Researcher: This site on a Bacillota acylphosphatase mixes aromatic and aliphatic side chains with positively charged ones, so a binder has to deal with oily surface and charge side by side.

The target sequence is: MVRRHIYFSGRVQGVGFRFRASWAAKRLGLTGWVSNLPDGRVEMEVQGETGVIEKLLELLNEDMYIRISKTESMELPIKEKEKKFRTQY

The starting nanobody is: DVQLVESGGGLVQAGGSLRLSCAASGFTSDNYFEYWGRQAPGKGREWVSGIVVEDGETAYASSVKGRFTISRDNAKNTLYLQMNNLKPEDTALYYCARLTLTLRTSHEYWGQGTQVTVSS

Structure prediction before any mutation:
Amino acid sequence: MVRRHIYFSGRVQGVGFRFRASWAAKRLGLTGWVSNLPDGRVEMEVQGETGVIEKLLELLNEDMYIRISKTESMELPIKEKEKKFRTQY
Amino acid sequence: DVQLVESGGGLVQAGGSLRLSCAASGFTSDNYFEYWGRQAPGKGREWVSGIVVEDGETAYASSVKGRFTISRDNAKNTLYLQMNNLKPEDTALYYCARLTLTLRTSHEYWGQGTQVTVSS
């Protein structure tokens, strides 16, 4: 189990990114959150098994509307009590 | 065999309203969400609005928020888009889509689209 902090750049806002990410993360059993940044990026913290996190990222990269040009990722400490994935506004 | 069929498009004056429908058939999974996209001539596809069947959570692109309302009739397996205060820039071919997810695969399905033309 790992926790990742990820920034997504590209055509990532106004394209259903947060909606798709939140829906998929919940179905994959991942916890965390996703939010739009004022600078046009999407910011995410996601927690779960490494392989399952990679599945989420694959689903986002395979989308017709989303075009991720860059990701920036770092590992964070686990939040043991986190049980949900939510969209932040 | 799965099918999504859009209807309800047409020609309308600016400020007018249309209601789009998308009838789904042949699907067996209940783990999915549905959305509307649109494409204007010479432009890329634009995501418009989505809805999660299970809990009814909705989302909207900023360009349509407050003017468009997505909804679903689960008994009829039909997705709707109520479009109010239409503008010429809303002119596009509107598609419904369904994304399904299993532990092993995801599948995205598309309708053929219905044309909306908004005159000034």
């Amino acid at each position: 189990m790992v926790r990742r902090h990820i920034y997504f750049s590209g055509r990532v806002q106004g394209v259903g990114f947060r909606f798709r990410a939140s829906w998929a993360a919940k179905r994959l059993g991942l916890t965390g959150w996703v939010s739009n940044l004022p600078d046009g990026r999407v910011e995410m913290e996601v927690q779960g098994e490494t392989g399952v996190i990679e599945k989420l990222l694959e689903l986002l990269n395979e989308d017709m509307y989303i075009r991720i040009s860059k990701t920036e990722s770092m590992e964070l400490p686990i939040k043991e009590k986190e049980k949900k994935f939510r969209t932040q506004y | 065999d799965v099918q999504l069929v859009e209807s309800g498009g047409g020609l309308v004056q600016a400020g007018g309203s249309l209601r789009l429908s998308c009838a789904a058939s042949g699907f067996t999974s209940d783990n999915y969400f549905e959305y509307w996209g649109r494409q204007a001539p010479g432009k890329g596809r634009e995501w418009v609005s989505g809805i999660v069947v299970e809990d009814g959570e909705t989302a909207y692109a900023s360009s349509v928020k407050g003017r468009f309302t997505i909804s679903r009739d689960n008994a009829k397996n039909t997705l709707y888009l109520q479009m109010n205060n239409l503008k010429p820039e809303d002119t596009a071919l509107y598609y419904c889509a369904r994304l399904t997810l299993t532990l092993r695969t995801s599948h995205e399905y598309w309708g053929q689209g219905t044309q909306v033309t908004v005159s000034s």

How do they meet?

Modeller: Every structure and effect on binding here comes from computation, not experiment. Numbering runs sequentially along each chain, without an antibody scheme. The binder's CDR loops face a helical stretch carrying target Phe19, Arg20, Trp23, Lys26 and Arg27, and CDR3 also reaches target Leu59. Binder framework residues Arg45, Trp47 and Trp110 lie against the target loops around Val15, Met64 and Tyr65.

Researcher: What does Y32F in CDR1 do?

Modeller: It is predicted to be harmless but no help, so the start remains the working design. Either ring only grazes target Trp23, which suggests the hydroxyl matters little.

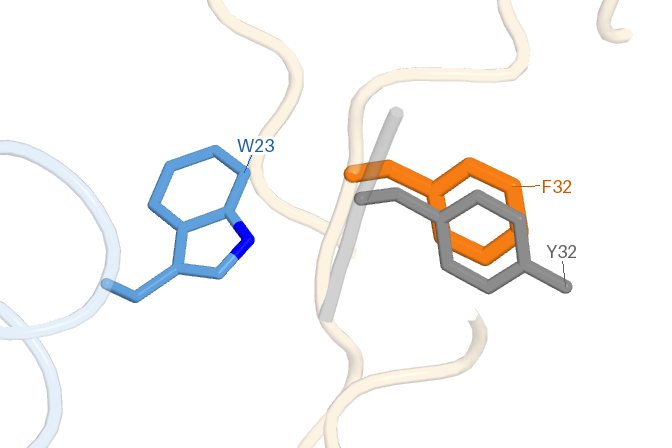
Y32F beside target Trp23, with the old side chain gray, the new one orange and the target blue. These views use one predicted model apiece and draw its polar contacts as dashes; a bond that most other predictions lack is treated as absent in the text.

Researcher: And N31M in CDR1, with I51M and E54Q in CDR2?

Modeller: That mutant scores below the working design and is dropped. Binder Asn31 hydrogen-bonds to target Arg27, binder Glu54 forms a salt bridge with it, and binder Ile51 only brushes target Phe19. Removing polar partners of the arginine may be costly, but the mutant cannot be placed reliably, so its contacts are unknown.

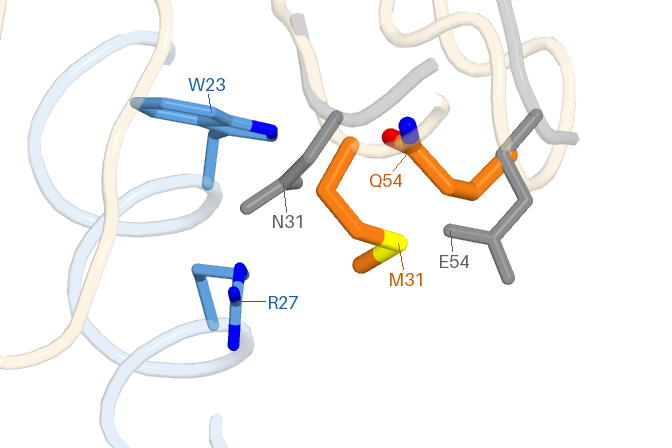
N31M and E54Q with target Trp23 and Arg27.

Researcher: What about F33L in CDR1?

Modeller: It is computed to be favorable and joins the working design. Leucine keeps the packing against target Phe19 and Trp23 but gives up target Arg20, while binder Leu99 gains contact with target Leu59. A smaller hydrophobic side chain may fit better against the two rings.

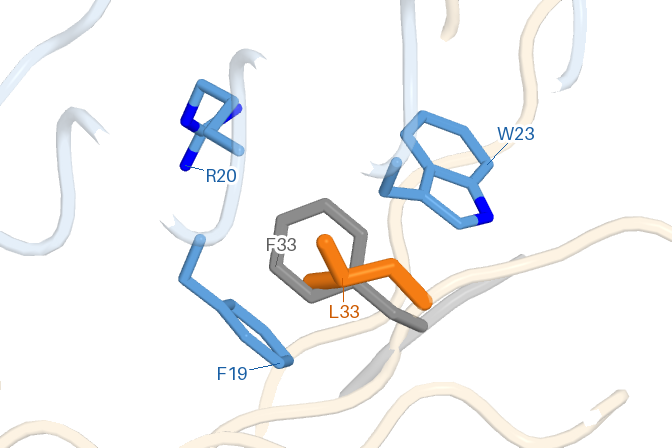
F33L with target Phe19, Arg20 and Trp23.

Researcher: How does G50M in CDR2 fare with T102S and E108M in CDR3?

Modeller: The combination underperforms in silico and is set aside. Binder Met50 presses against target Gly16 and Phe19, where glycine hardly made contact, and binder Ser102 loses a faint touch on target Leu28. E108M removes a repulsion from target Asp63 but also a salt bridge to target Arg20, and binder Glu57 loses its bridge to target Lys26. No single substitution can be blamed.

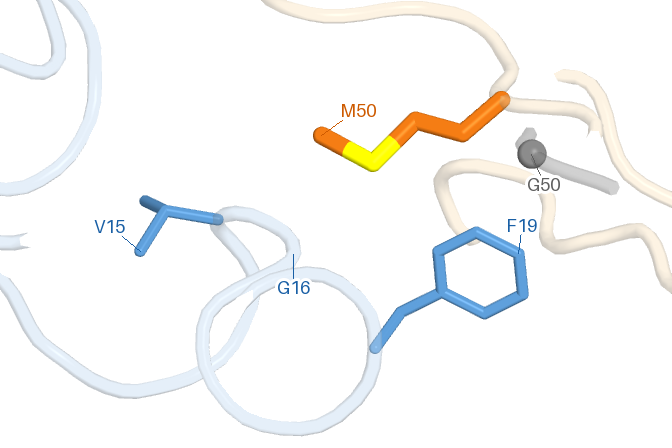
G50M with target Val15, Gly16 and Phe19.

Researcher: Suppose L33F comes with D55W in CDR2 and T100M in CDR3.

Modeller: That is a poorer predicted binder, so Leu33 stays. Binder Phe33 covers the same two target rings as leucine. Binder Trp55 lies against target Trp23 and Lys26, where aspartate only skimmed the lysine, but binder Met100 has no lasting contact and binder Leu99 leaves target Arg20. The added bulk may disturb neighboring packing.

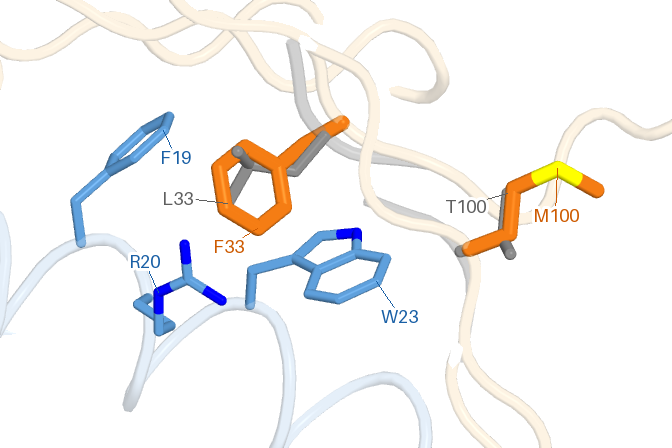
L33F and T100M with target Phe19, Arg20 and Trp23.

Researcher: And G50L alone?

Modeller: It scores far below the working design and is discarded. Binder Gly50 just reaches target Phe19, and the leucine mutant has no dependable modelled position. Since the Met50 mutant also falls behind, there may be little room for a large side chain here.

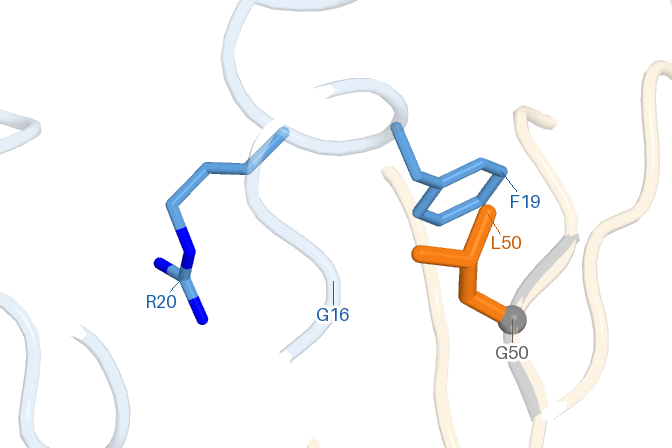
G50L laid onto the earlier design's pose, with target Gly16, Phe19 and Arg20.

Researcher: What happens with V52S in CDR2, plus L101V and H107S in CDR3?

Modeller: They score level with the working design, which is unchanged. Binder Ser52 mostly loses valine's packing against target Phe19 and Trp23. Binder Leu101 spans target Trp23, Ala24, Arg27, Leu28 and Leu59, whereas valine reaches only the tryptophan. Binder position 107 has no stable contact either way. The contacts don't explain why these losses are tolerated.

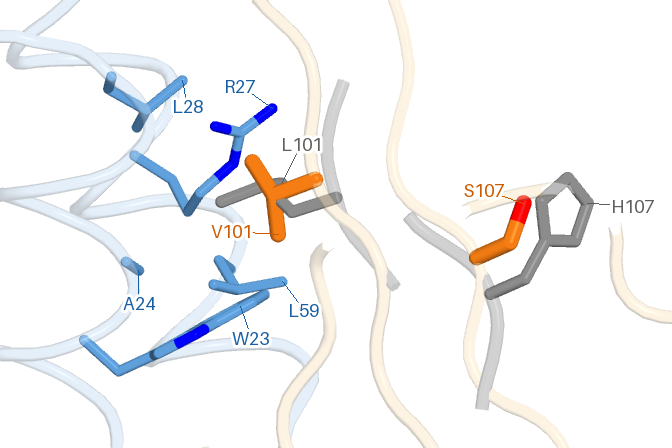
L101V and H107S with target Trp23, Ala24, Arg27, Leu28 and Leu59.

Researcher: Take Y32F and Y35I in CDR1, together with V52I.

Modeller: The set is computed to be neutral and is not kept. Binder Phe32 still grazes target Trp23, and binder Ile52 packs as valine does. Binder Ile35 stays against target Tyr65 but cannot make tyrosine's hydrogen bond to target Arg20. Some packing elsewhere also goes, with no evident net cost.

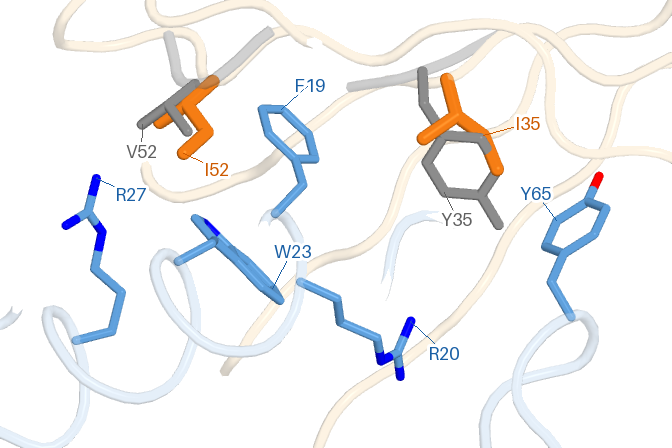
V52I and Y35I with target Phe19, Arg20, Trp23, Arg27 and Tyr65.

Researcher: How about E54Q with L101Y?

Modeller: The pair is predicted to be harmful and is left out. Neutral Gln54 on the binder loses the salt bridge to target Arg27. Binder Tyr101 keeps target Trp23, Leu28 and Leu59 but misses Ala24 and Arg27. Both substitutions thus withdraw from the same arginine, and a new backbone hydrogen bond between binder Arg104 and target Lys55 apparently fails to compensate.

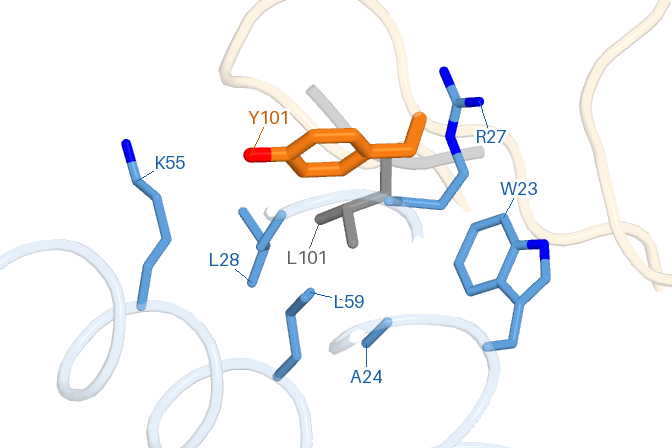
L101Y with target Trp23, Ala24, Arg27, Leu28, Lys55 and Leu59.

Researcher: What of N31D and Y35Q, with L99F in CDR3?

Modeller: This mutant outperforms the working design in silico and replaces it. Binder Asp31 turns a hydrogen bond with target Arg27 into a salt bridge. Binder Gln35 gives up tyrosine's packing and hydrogen bond, barely reaching target Arg20. Binder Phe99 leaves target Leu59 but stays on Arg20 and Trp23, a cation and a ring that should both suit an aromatic partner. Binder Glu108 also no longer sits near the like charge of target Asp63. Any of these could contribute.

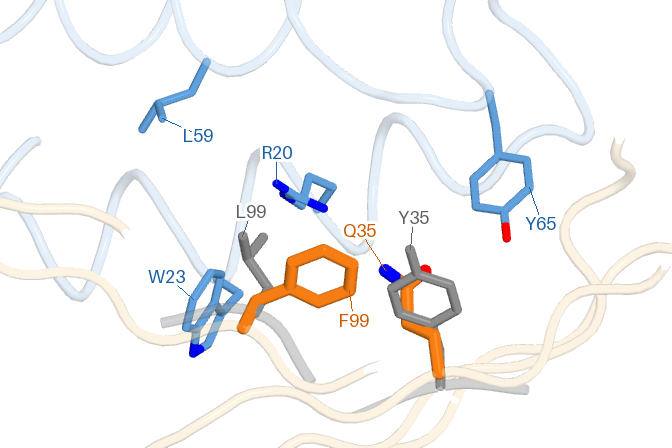
L99F and Y35Q with target Arg20, Trp23, Leu59 and Tyr65.

Researcher: And V52D with H107S?

Modeller: Together they make a better predicted binder, and both are carried forward. Binder Asp52 trades packing against target Phe19 for a salt bridge to Arg27 while staying on Trp23. Binder Asp55 gains a bridge to target Lys26, and binder Leu103 meets the target's own Val52, though binder Glu108 loses its bridge to target Arg20. Charge pairing is a plausible cause, but H107S could act indirectly despite making no steady contact.

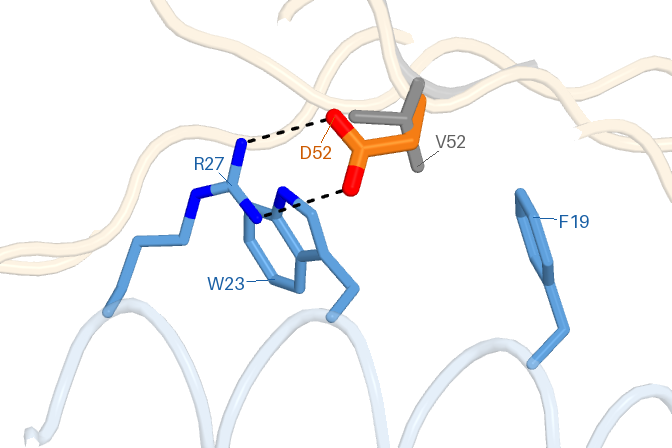
V52D with target Phe19, Trp23 and Arg27.

Researcher: What do Q35M, I51V and R104Q do, one in each CDR?

Modeller: They are computed to be unfavorable, and none is adopted. Before and after, binder position 35 only skims target Arg20 and Tyr65, position 51 target Phe19, and position 104 target Lys55. Such faint contacts don't account for the decline.

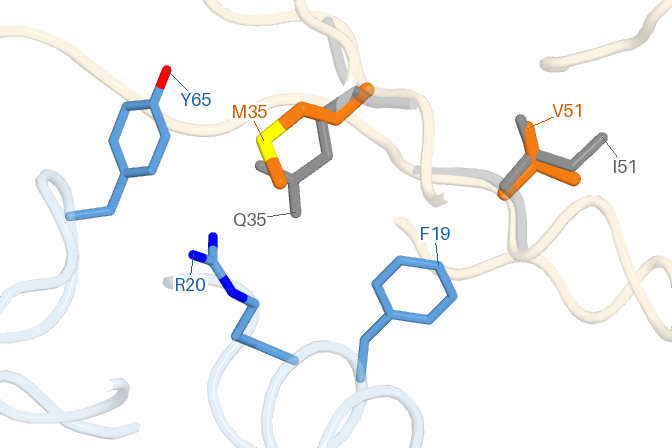
Q35M and I51V with target Phe19, Arg20 and Tyr65.

Researcher: Consider L101W and L103M in CDR3.

Modeller: That is a far poorer predicted binder, so both leucines stay. Binder Trp101 reaches target Lys55 but loses Ala24 and Arg27. Binder Met103 merely brushes target Leu28, where leucine packs against both Leu28 and Val52. Branched aliphatic side chains may match this helical surface more closely.

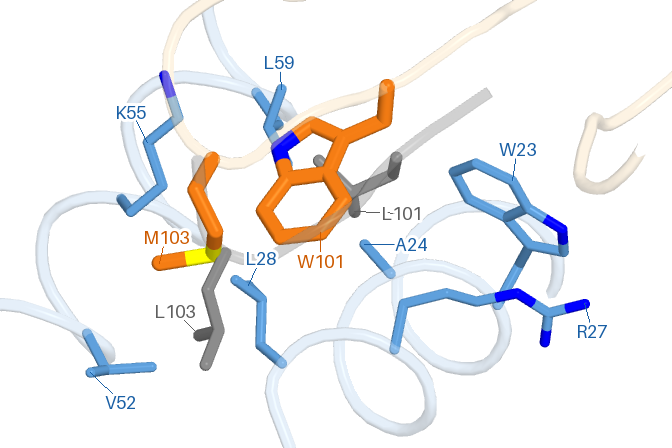
L101W and L103M with target Trp23, Ala24, Arg27, Leu28, Val52, Lys55 and Leu59.

Researcher: What about F99L by itself?

Modeller: The reversion scores below the working design, so binder Phe99 remains, now with isolated evidence in its favor. Leucine still contacts target Arg20 and Trp23 and adds Leu59, and binder Glu108 regains its salt bridge. However, binder Leu103 leaves target Val52 and binder Trp110 leaves target Tyr65. The ring may help seat the wider interface.

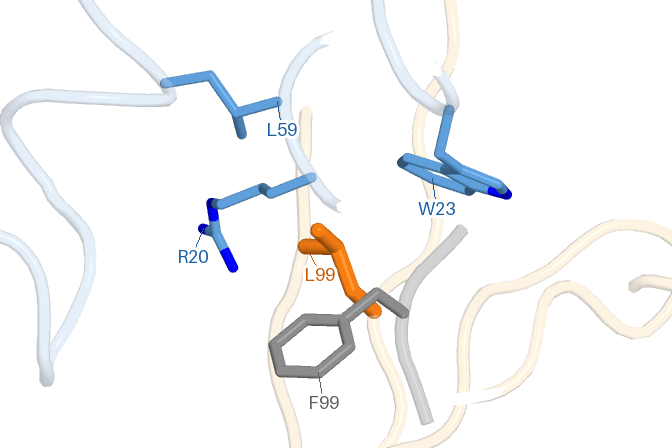
F99L with target Arg20, Trp23 and Leu59.

Researcher: And D55P, L101F and L103K together?

Modeller: They are predicted to be very harmful and are rejected. Binder Pro55 cannot form the salt bridge to target Lys26, and binder Phe101 misses target Ala24. Binder Lys103 loses target Leu28 and Val52, hydrophobic partners that probably suit a charge poorly. Binder Arg45 and Trp110 also come away from target Tyr65.

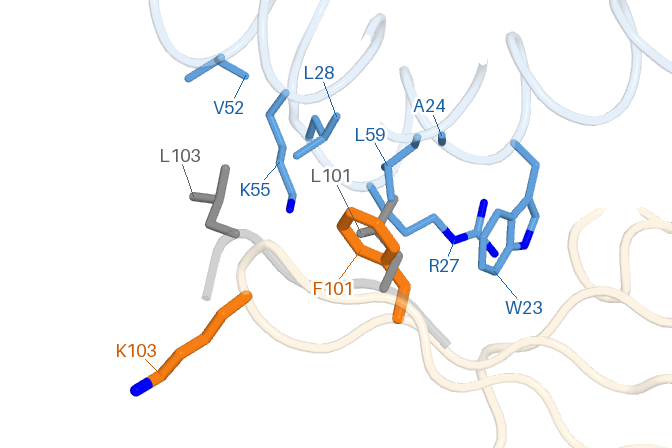
L101F and L103K with target Trp23, Ala24, Arg27, Leu28, Val52, Lys55 and Leu59.

Researcher: How does F99D fare?

Modeller: It underperforms by a wide margin in silico, and phenylalanine stays. Binder Asp99 forms a salt bridge with target Arg20 and still touches Trp23, yet binder Leu101 loses target Ala24 and Arg27, and binder Leu103 loses target Leu28. As with leucine here, removing the ring seems to loosen CDR3 packing, and partly burying a carboxylate may add to the cost.

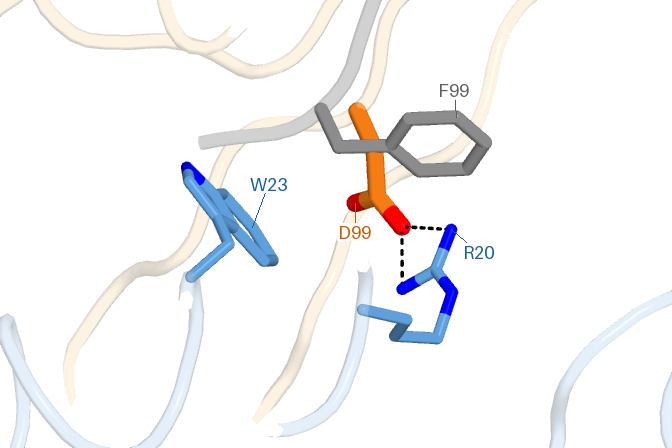
F99D with target Arg20 and Trp23.

Researcher: What does T100I do?

Modeller: It scores about the same as the working design and is not taken up. Either side chain only grazes target Trp23, so extra hydrophobicity probably has little to act on. Binder Leu103 loses target Val52 without apparent penalty.

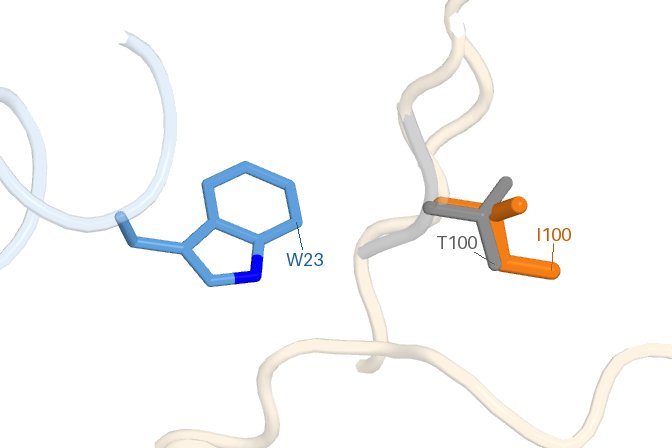
T100I beside target Trp23.

Researcher: And E57D in CDR2 with L101Y?

Modeller: The pair is computed to be strongly unfavorable and is dropped. Binder Asp57 keeps the charge but loses the salt bridge to target Lys26, probably because it is one methylene shorter. Binder Tyr101 again misses target Ala24 and Arg27, this time reaching Lys55, and binder Leu103 loses its packing. The two effects cannot be separated.

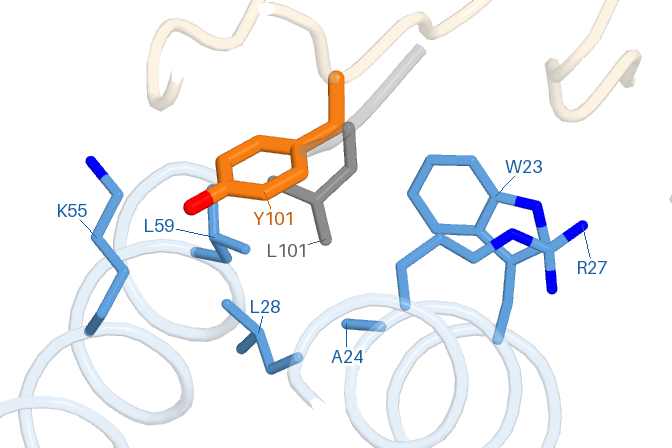
L101Y with target Trp23, Ala24, Arg27, Leu28, Lys55 and Leu59.

Researcher: Which design is best overall?

Modeller: The one carrying N31D, F33L, Y35Q, V52D, L99F and H107S. It is a far better predicted binder than the start, and its interface is modelled with confidence.

Its sequence is: DVQLVESGGGLVQAGGSLRLSCAASGFTSDDYLEQWGRQAPGKGREWVSGIDVEDGETAYASSVKGRFTISRDNAKNTLYLQMNNLKPEDTALYYCARFTLTLRTSSEYWGQGTQVTVSS

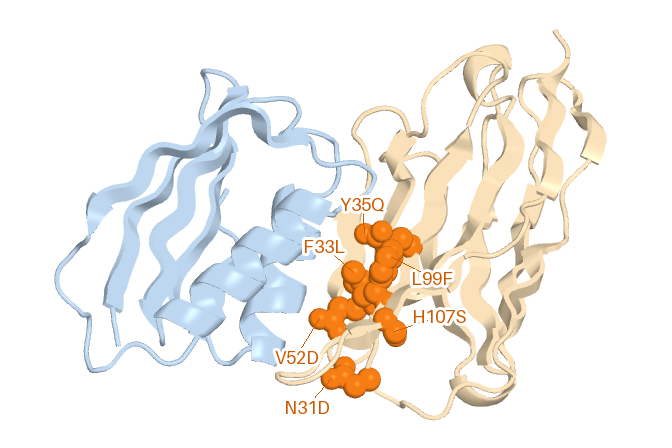
The final complex, with the target pale blue, the binder pale orange and side chains that differ from the start as orange spheres.

Researcher: So what does this target want from a binder?

Modeller: The predictions favor a close-fitting hydrophobic center edged with acids. In the center, binder Leu33 lies against target Phe19 and Trp23, and binder Phe99 against target Arg20 and Trp23. Single substitutions support both choices. Binder Leu101 and Leu103 extend the packing toward target Leu28, Val52 and Leu59, while binder Arg45, Trp47 and Trp110, never varied, cover the loops around target Tyr65. At the edge, binder Asp31 and Asp52 pair with target Arg27, and binder Asp55 and Glu57 with target Lys26, though the evidence for these acids comes from combined substitutions.

On the binder, the predictions argue against bulk at position 50 and against giving up the ring at 99, even for a salt bridge. Less directly, they disfavor a charge at 103, weakening the acidic edge, and aromatics at 101, where a mutant with valine is tolerated but every mutant with a ring scores lower.